# Changing a nanobody against a Frankia ketosteroid isomerase-like protein

Target sequence: MTIAPDAVAVVRAFTTALGAGDVGTCLGLLAEDIVFAEAASLPFGGEWVGKSGFVALLKAVGRDYDVRLEPPTVDAAGDAVLVRVFGTFTSRRTGRSMPMKVLDLYRLRDGLVVRVDVYYQDCLALRELGGHPSDGAAEAATR

Starting nanobody: EVQLVESGGGLVQAGGSLRLSCVASGITSLSPIMAWYRQPPGNERDWVATILGERTFYADSVKGRFTVSRDNAKNTLYLQMNSLEPEDTATYYCWDTERQIWGQGTLVTVSS

Co-folded model of the target and the binder:
């Protein structure tokens, strides 16, 4: 089964709008029941549901990081769209930066984005950059 | 230099219609992604509508009443606004998503 002809164009529009901070256009390209699935080990990990979930996700990421993304590559991948992302994450707490490679797997329904699964090359390093050591931050919060 | 200039705003009674235009100069073609935003008096800018090629997308508050369209030969983006309500009163801005350029805005006032 091949992907619908306009799917790559829709995903490219979404990534362009996201990179430009055009949140309104992003919201317009999402299905009402959109799910963003972020890596569970990150401070913004888990499933973010709906358009309000997307906005909350942007806020959660921005709490710990300033993110600068290179223009991604967007390709059909079977019945999905694969986005290859290269970015620089900067800790808001310390000002330290690191590069990160990310793969986003997009699924569409009726020309709208309905699911995004996000895969980071190094979740542990990204978590630590944001000030969330695996054991130390949890112990500090319970004291 | 690339400039976006909106026009077509004005005073209209509730239930009325207006068509806004946004003319782009300094470019050979409009970006594939163009949008309309509006700023109500004393408030933040709110997203209204986006056009991606032939596909159109709308904020819930305007869906069914507003139509975004484009004429690539004239480098012009349009917003047809029908069944206007006082809550639609705002300065309307054209936005080029790829170039990250705002127009200067055109005021729409809807009286009850």
């Amino acid at each position: 089964m091949t992907i619908a002809p306009d799917a790559v164009a829709v995903v490219r529009a979404f990534t362009t709008a996201l990179g430009a901070g055009d949140v309104g256009t992003c919201l317009g390209l999402l299905a009402e029941d959109i799910v963003f699935a972020e890596a569970a080990s990150l401070p913004f990990g888990g499933e973010w549901v709906g358009k309000s979930g997307f906005v909350a996700l942007l806020k959660a990421v921005g709490r710990d990081y300033d993110v600068r993304l290179e223009p991604p590559t967007v390709d059909a991948a079977g019945d999905a769209v694969l986005v290859r992302v290269f970015g620089t994450f900067t800790s808001r707490r310390t000002g330290r930066s690191m590069p990160m490679k990310v793969l986003d797997l997009y699924r569409l329904r009726d020309g709208l984005v309905v699911r995004v699964d996000v895969y980071y090359q190094d979740c542990l390093a990204l978590r630590e950059l944001g000030g969330h050591p695996s054991d130390g931050a949890a112990e500090a919060a319970t004291r | 230099e690339v400039q976006l200039v909106e026009s077509g705003g004005g005073l209209v009674q509730a239930g009325g219609s207006l068509r806004l235009s946004c003319v782009a100069s300094g470019i050979t073609s409009l970006s594939p992604i163009m949008a309309w935003y509006r700023q109500p008096p004393g408030n933040e800018r709110d997203w209204v509508a986006t056009i991606l090629g032939e596909r159109t997308f709308y904020a819930d508050s305007v869906k069914g009443r507003f139509t975004v369209s484009r004429d690539n030969a004239k480098n012009t983006l349009y917003l047809q606004m029908n069944s206007l309500e006082p809550e639609d009163t705002a300065t309307y801005y054209c936005w080029d998503t790829e170039r990250q350029i705002w127009g200067q805005g055109t005021l729409v006032t809807v009286s009850s």

The site is mostly helical, with small or nonpolar target residues such as A13, T16, T25 and L29 bordered by loops carrying D6, D22 and G111. Both chains are numbered sequentially, without antibody numbering.

All structures and binding effects here are computed, not measured. Each variant changes the current lead, initially the starting nanobody, and replaces it only if predicted to bind better.

## F57W and Q100R

Problem: Binder F57 (CDR2) touches target G28, L29 and L112, and Q100 (CDR3) touches A20. Does predicted binding go up, down or stay flat with F57W and Q100R?

Solution: Up, sharply, making this the current lead. W57 hydrogen-bonds to the backbone of target G24 and T25, and R100 to that of G19. These added bonds may help, but neither change is tested alone.

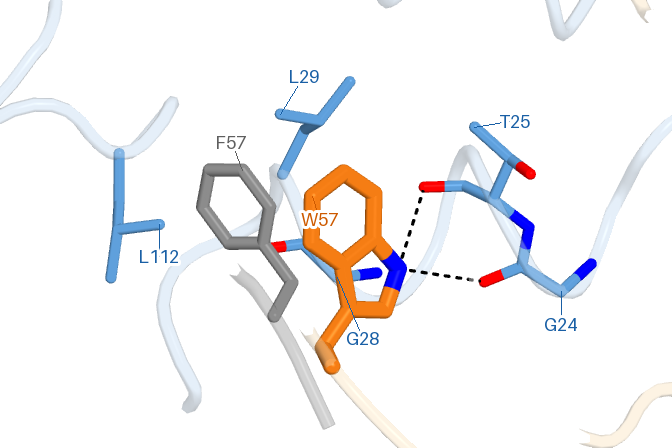
F57W near target G24, T25, G28 and L29, with the old side chain gray, the new one orange and target residues blue. These views use one predicted model apiece and draw its polar contacts as dashes; the text follows the consensus of the predictions, so the two can differ.

## T97V and R100Y

Problem: In CDR3, binder T97 touches target T16 and A17 and hydrogen-bonds to D22, while R100 bonds to G19. Would T97V with R100Y be expected to raise or lower binding?

Solution: Lower it greatly, most likely. No reliable pose emerges. Valine lacks threonine's hydroxyl and tyrosine lacks arginine's charge, but their effects cannot be separated.

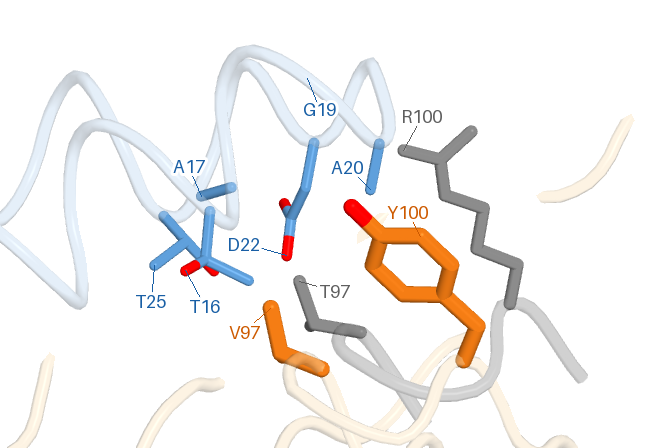
T97V and R100Y near target T16, G19 and D22.

## A35S

Problem: Binder A35 (CDR1) only grazes target T25. Should A35S be avoided?

Solution: No, it boosts predicted binding and becomes the current lead. S35 hydrogen-bonds to T25, probably because a hydroxyl fits here with little added bulk. Other contacts rearrange too, with binder W57 giving up its bond to T25.

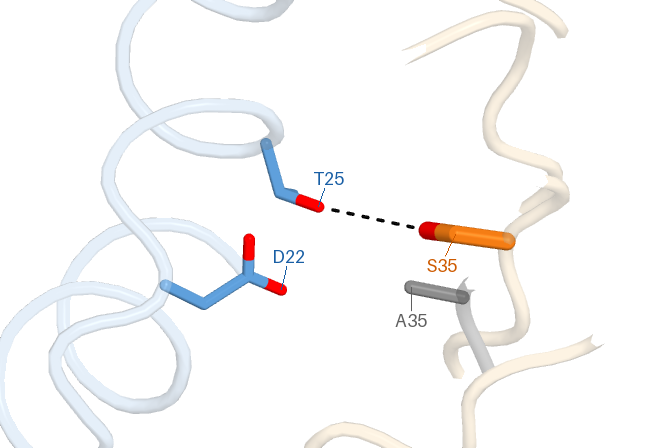
A35S beside target D22 and T25.

## T97L

Problem: Binder T97 rests against target T16, A17 and D22, hydrogen-bonding to the last. Is predicted binding weaker or stronger with T97L?

Solution: Neither, so T97 stays. Leucine touches the same residues without the hydrogen bond, suggesting that nonpolar contact can make up for it.

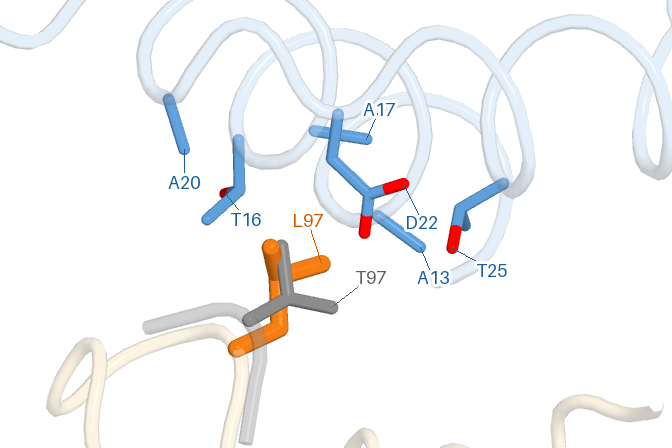
T97L among target T16, A17 and D22.

## R55K

Problem: Binder R55 (CDR2) forms a salt bridge with target D6 and touches G111. Up, down or flat: how does R55K affect predicted binding?

Solution: Down, steeply. Lysine keeps the salt bridge but loses G111, as does binder W57. Positive charge alone seems insufficient, and arginine's broad tip may fit this loop better.

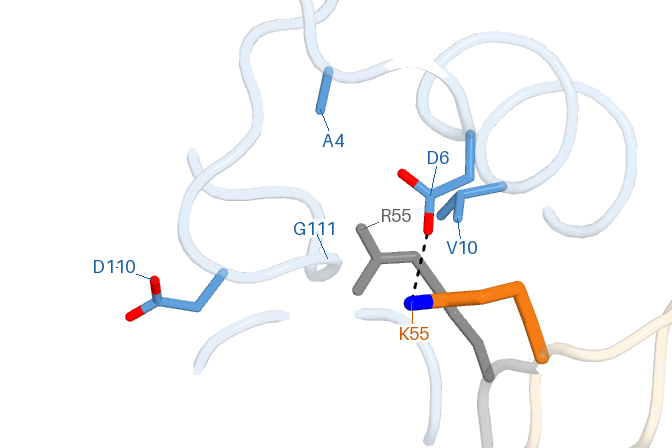
R55K near target D6 and G111.

## W57N and W95N

Problem: Binder W57 now touches target V10 and L29 and bonds to the G111 backbone, while W95 (CDR3) hydrogen-bonds to D22. Should we expect W57N with W95N to raise or lower binding?

Solution: Lower it, probably by a lot. The pose shifts, N57 bonds to the backbone of target G28, and N95 only brushes D22 and T25. Removing both large rings likely leaves the interface poorly filled.

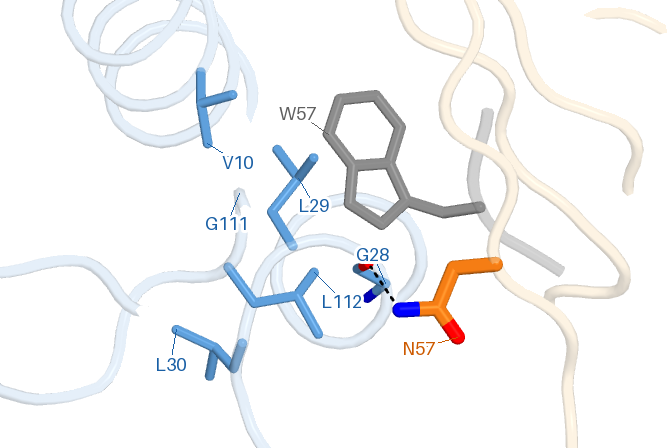
W57N near target V10, G28 and L29.

## E98L and R100K

Problem: Binder E98 (CDR3) touches target T16, and R100 contacts G19 and A20. Should E98L with R100K be avoided?

Solution: Yes, predicted binding drops heavily, with no dependable pose. Losing glutamate's charge or arginine's reach toward G19 could each be responsible.

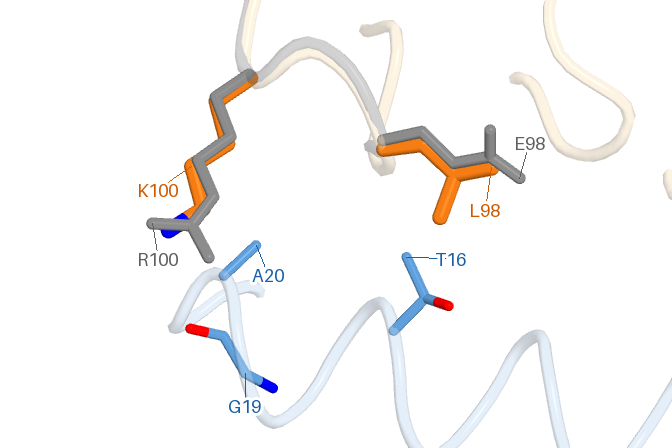
E98L and R100K laid onto the earlier pose, near target T16, G19 and A20.

## S35E and L52F

Problem: Binder S35 bonds to target T25, and L52 (CDR2) lies against A9 and V10. Weaker or stronger in the prediction: the binder with S35E and L52F?

Solution: Much weaker, and its placement is uncertain. Both side chains grow, possibly crowding the helices, and glutamate may repel target D22.

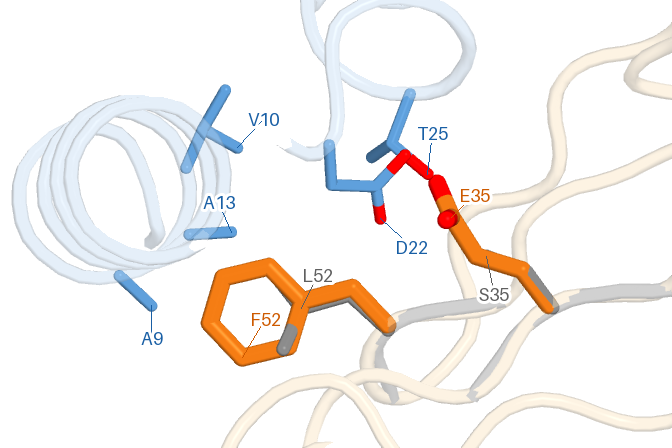
S35E and L52F laid onto the earlier pose, near target A9, V10, D22 and T25.

## S35G and T97Y

Problem: Binder S35 and T97 hydrogen-bond to target T25 and D22, respectively. Do S35G and T97Y send predicted binding up, down or nowhere?

Solution: Far down, without a trustworthy pose. Glycine removes the hydroxyl facing T25 and tyrosine may be too bulky, though either could dominate.

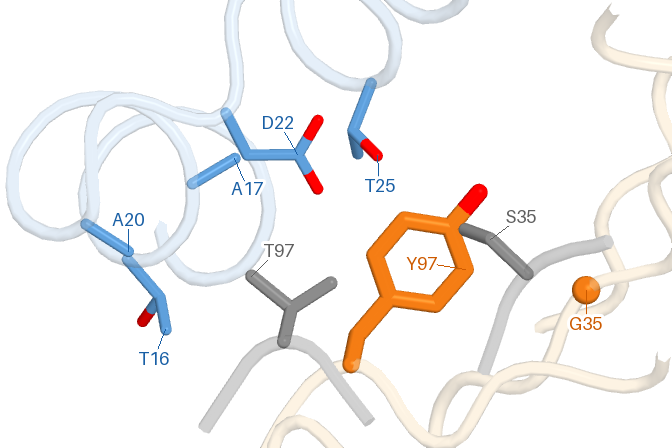
S35G and T97Y near target A17, D22 and T25.

## T97R

Problem: Binder T97 sits among target T16, A17 and D22. Relative to the current lead, would T97R be expected to raise or lower binding?

Solution: Lower it markedly, in all likelihood. No convincing pose is found. Although arginine could in principle pair with D22, it is probably too long for a space that accepts leucine.

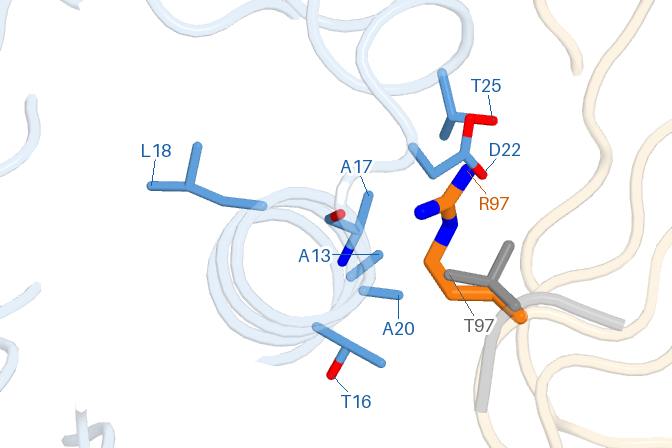
T97R laid onto the earlier pose, among target T16, A17 and D22.

## E98Y

Problem: Binder E98 leans on target T16. Should E98Y be avoided?

Solution: Yes, predicted binding falls sharply. Tyrosine still touches T16, while binder R55 loses contact with target G111. The local contacts do not explain so large a drop.

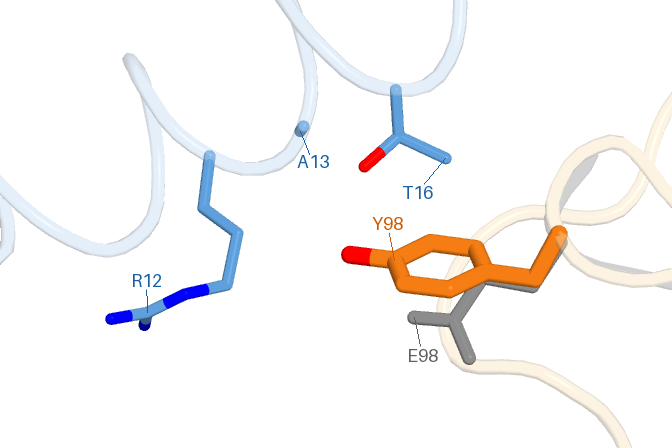
E98Y near target R12, A13 and T16.

## S35D and T97G

Problem: The hydroxyls of binder S35 and T97 engage target T25 and D22. Is the binder with S35D and T97G computed to be weaker or stronger?

Solution: Far weaker, with no credible pose. Aspartate may put negative charge too near D22, and glycine may leave a gap beside T16 and A17.

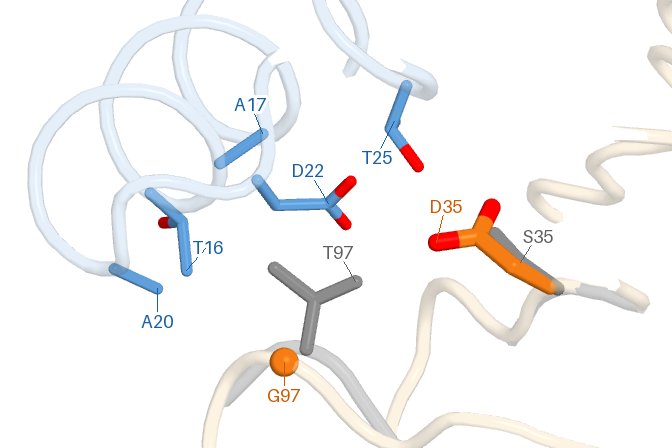
S35D and T97G laid onto the earlier pose, near target T16, D22 and T25.

## R55S and W95Y

Problem: Binder R55 pairs with target D6, and W95 lies against and bonds to D22. Is predicted binding up, down or flat with R55S and W95Y?

Solution: Down, by a wide margin, and the pose is unresolved. Serine cannot form a salt bridge, and tyrosine's donor sits differently from tryptophan's. Either could matter.

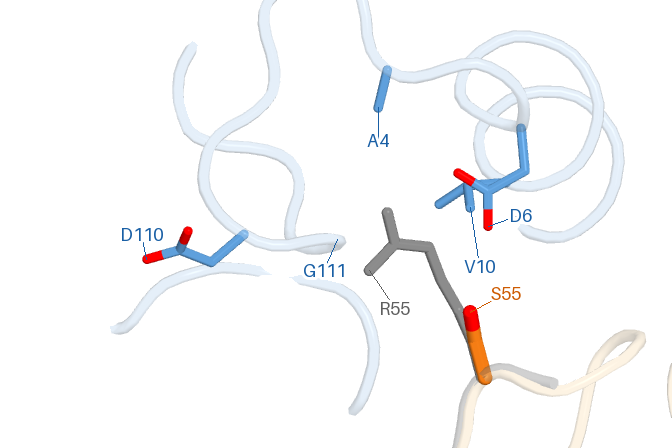
R55S laid onto the earlier pose, near target D6 and G111.

## W95Y and R100F

Problem: Binder W95 hydrogen-bonds to target D22, and R100 to the G19 backbone. Would W95Y with R100F likely raise or lower binding?

Solution: Lower it substantially, according to the prediction, which yields no firm pose. Phenylalanine's ring cannot bond to G19, but W95Y may share the blame.

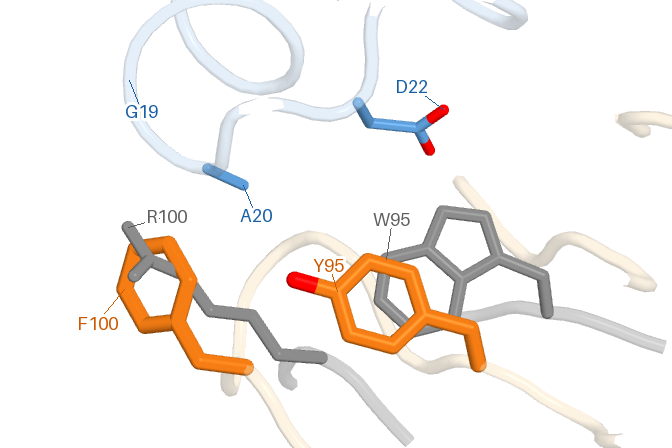
W95Y and R100F near target G19, A20 and D22.

## L52V and W57F

Problem: Binder L52 touches target A9 and V10, while W57 touches V10 and L29 and bonds to G111. Should L52V with W57F be avoided?

Solution: No, predicted binding improves, giving a new current lead. V52 meets target A9 and A13, and F57 nestles against V10, L29 and L112. Together, the smaller side chains may fit this nonpolar patch better, even without tryptophan's hydrogen bond.

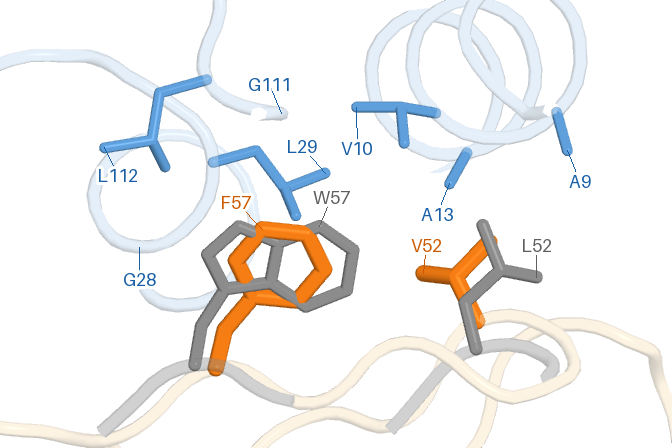
L52V and W57F near target A9, A13, L29 and L112.

## R55V

Problem: Binder R55 contacts target G111 and pairs with D6. Does R55V make predicted binding weaker or stronger?

Solution: Weaker. Valine touches D6 but loses the salt bridge and G111. As with lysine, the missing G111 contact may matter.

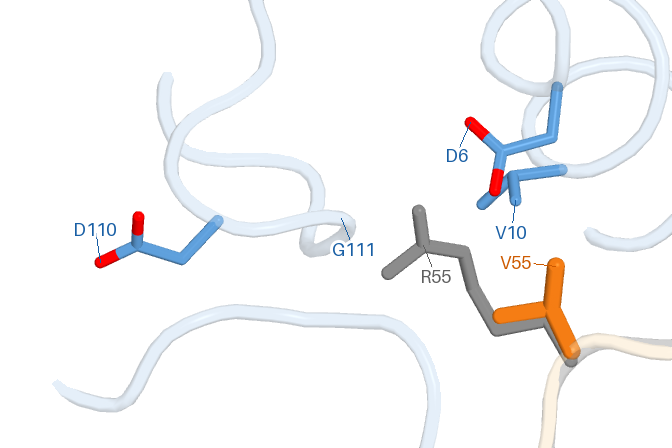
R55V near target D6 and G111.

## The resulting design

The best design overall is the lead from L52V and W57F: EVQLVESGGGLVQAGGSLRLSCVASGITSLSPIMSWYRQPPGNERDWVATIVGERTFYADSVKGRFTVSRDNAKNTLYLQMNSLEPEDTATYYCWDTERRIWGQGTLVTVSS

It differs from the start by A35S, L52V and Q100R, with position 57 back to phenylalanine. It is predicted to bind far better, with a confidently modelled interface.

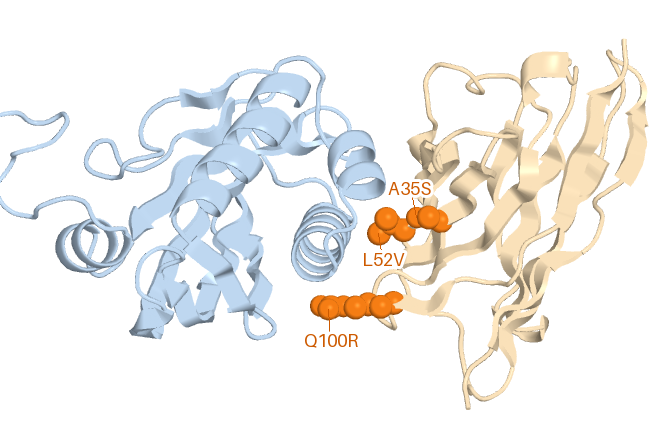
The final complex, with the target pale blue, the binder pale orange and side chains that differ from the start as orange spheres.

## What this target wants

Around target D22 and T25, the predictions favor neutral hydrogen-bond donors: binder S35, Y37 and W95. Position 97 suits threonine or leucine. The nonpolar patch from target A9, V10 and A13 to L29 and L112 suits compact V52 paired with aromatic F57.

At the edges, they favor binder R55 spanning target D6 and G111, E98 beside T16, and R100 reaching the G19 backbone, though position 100 is never changed alone.

They disfavor lysine or valine at 55, arginine at 97 and tyrosine at 98. Acids at 35, tyrosine at 97 and replacements for W95 also look unpromising, but that evidence comes only from paired changes.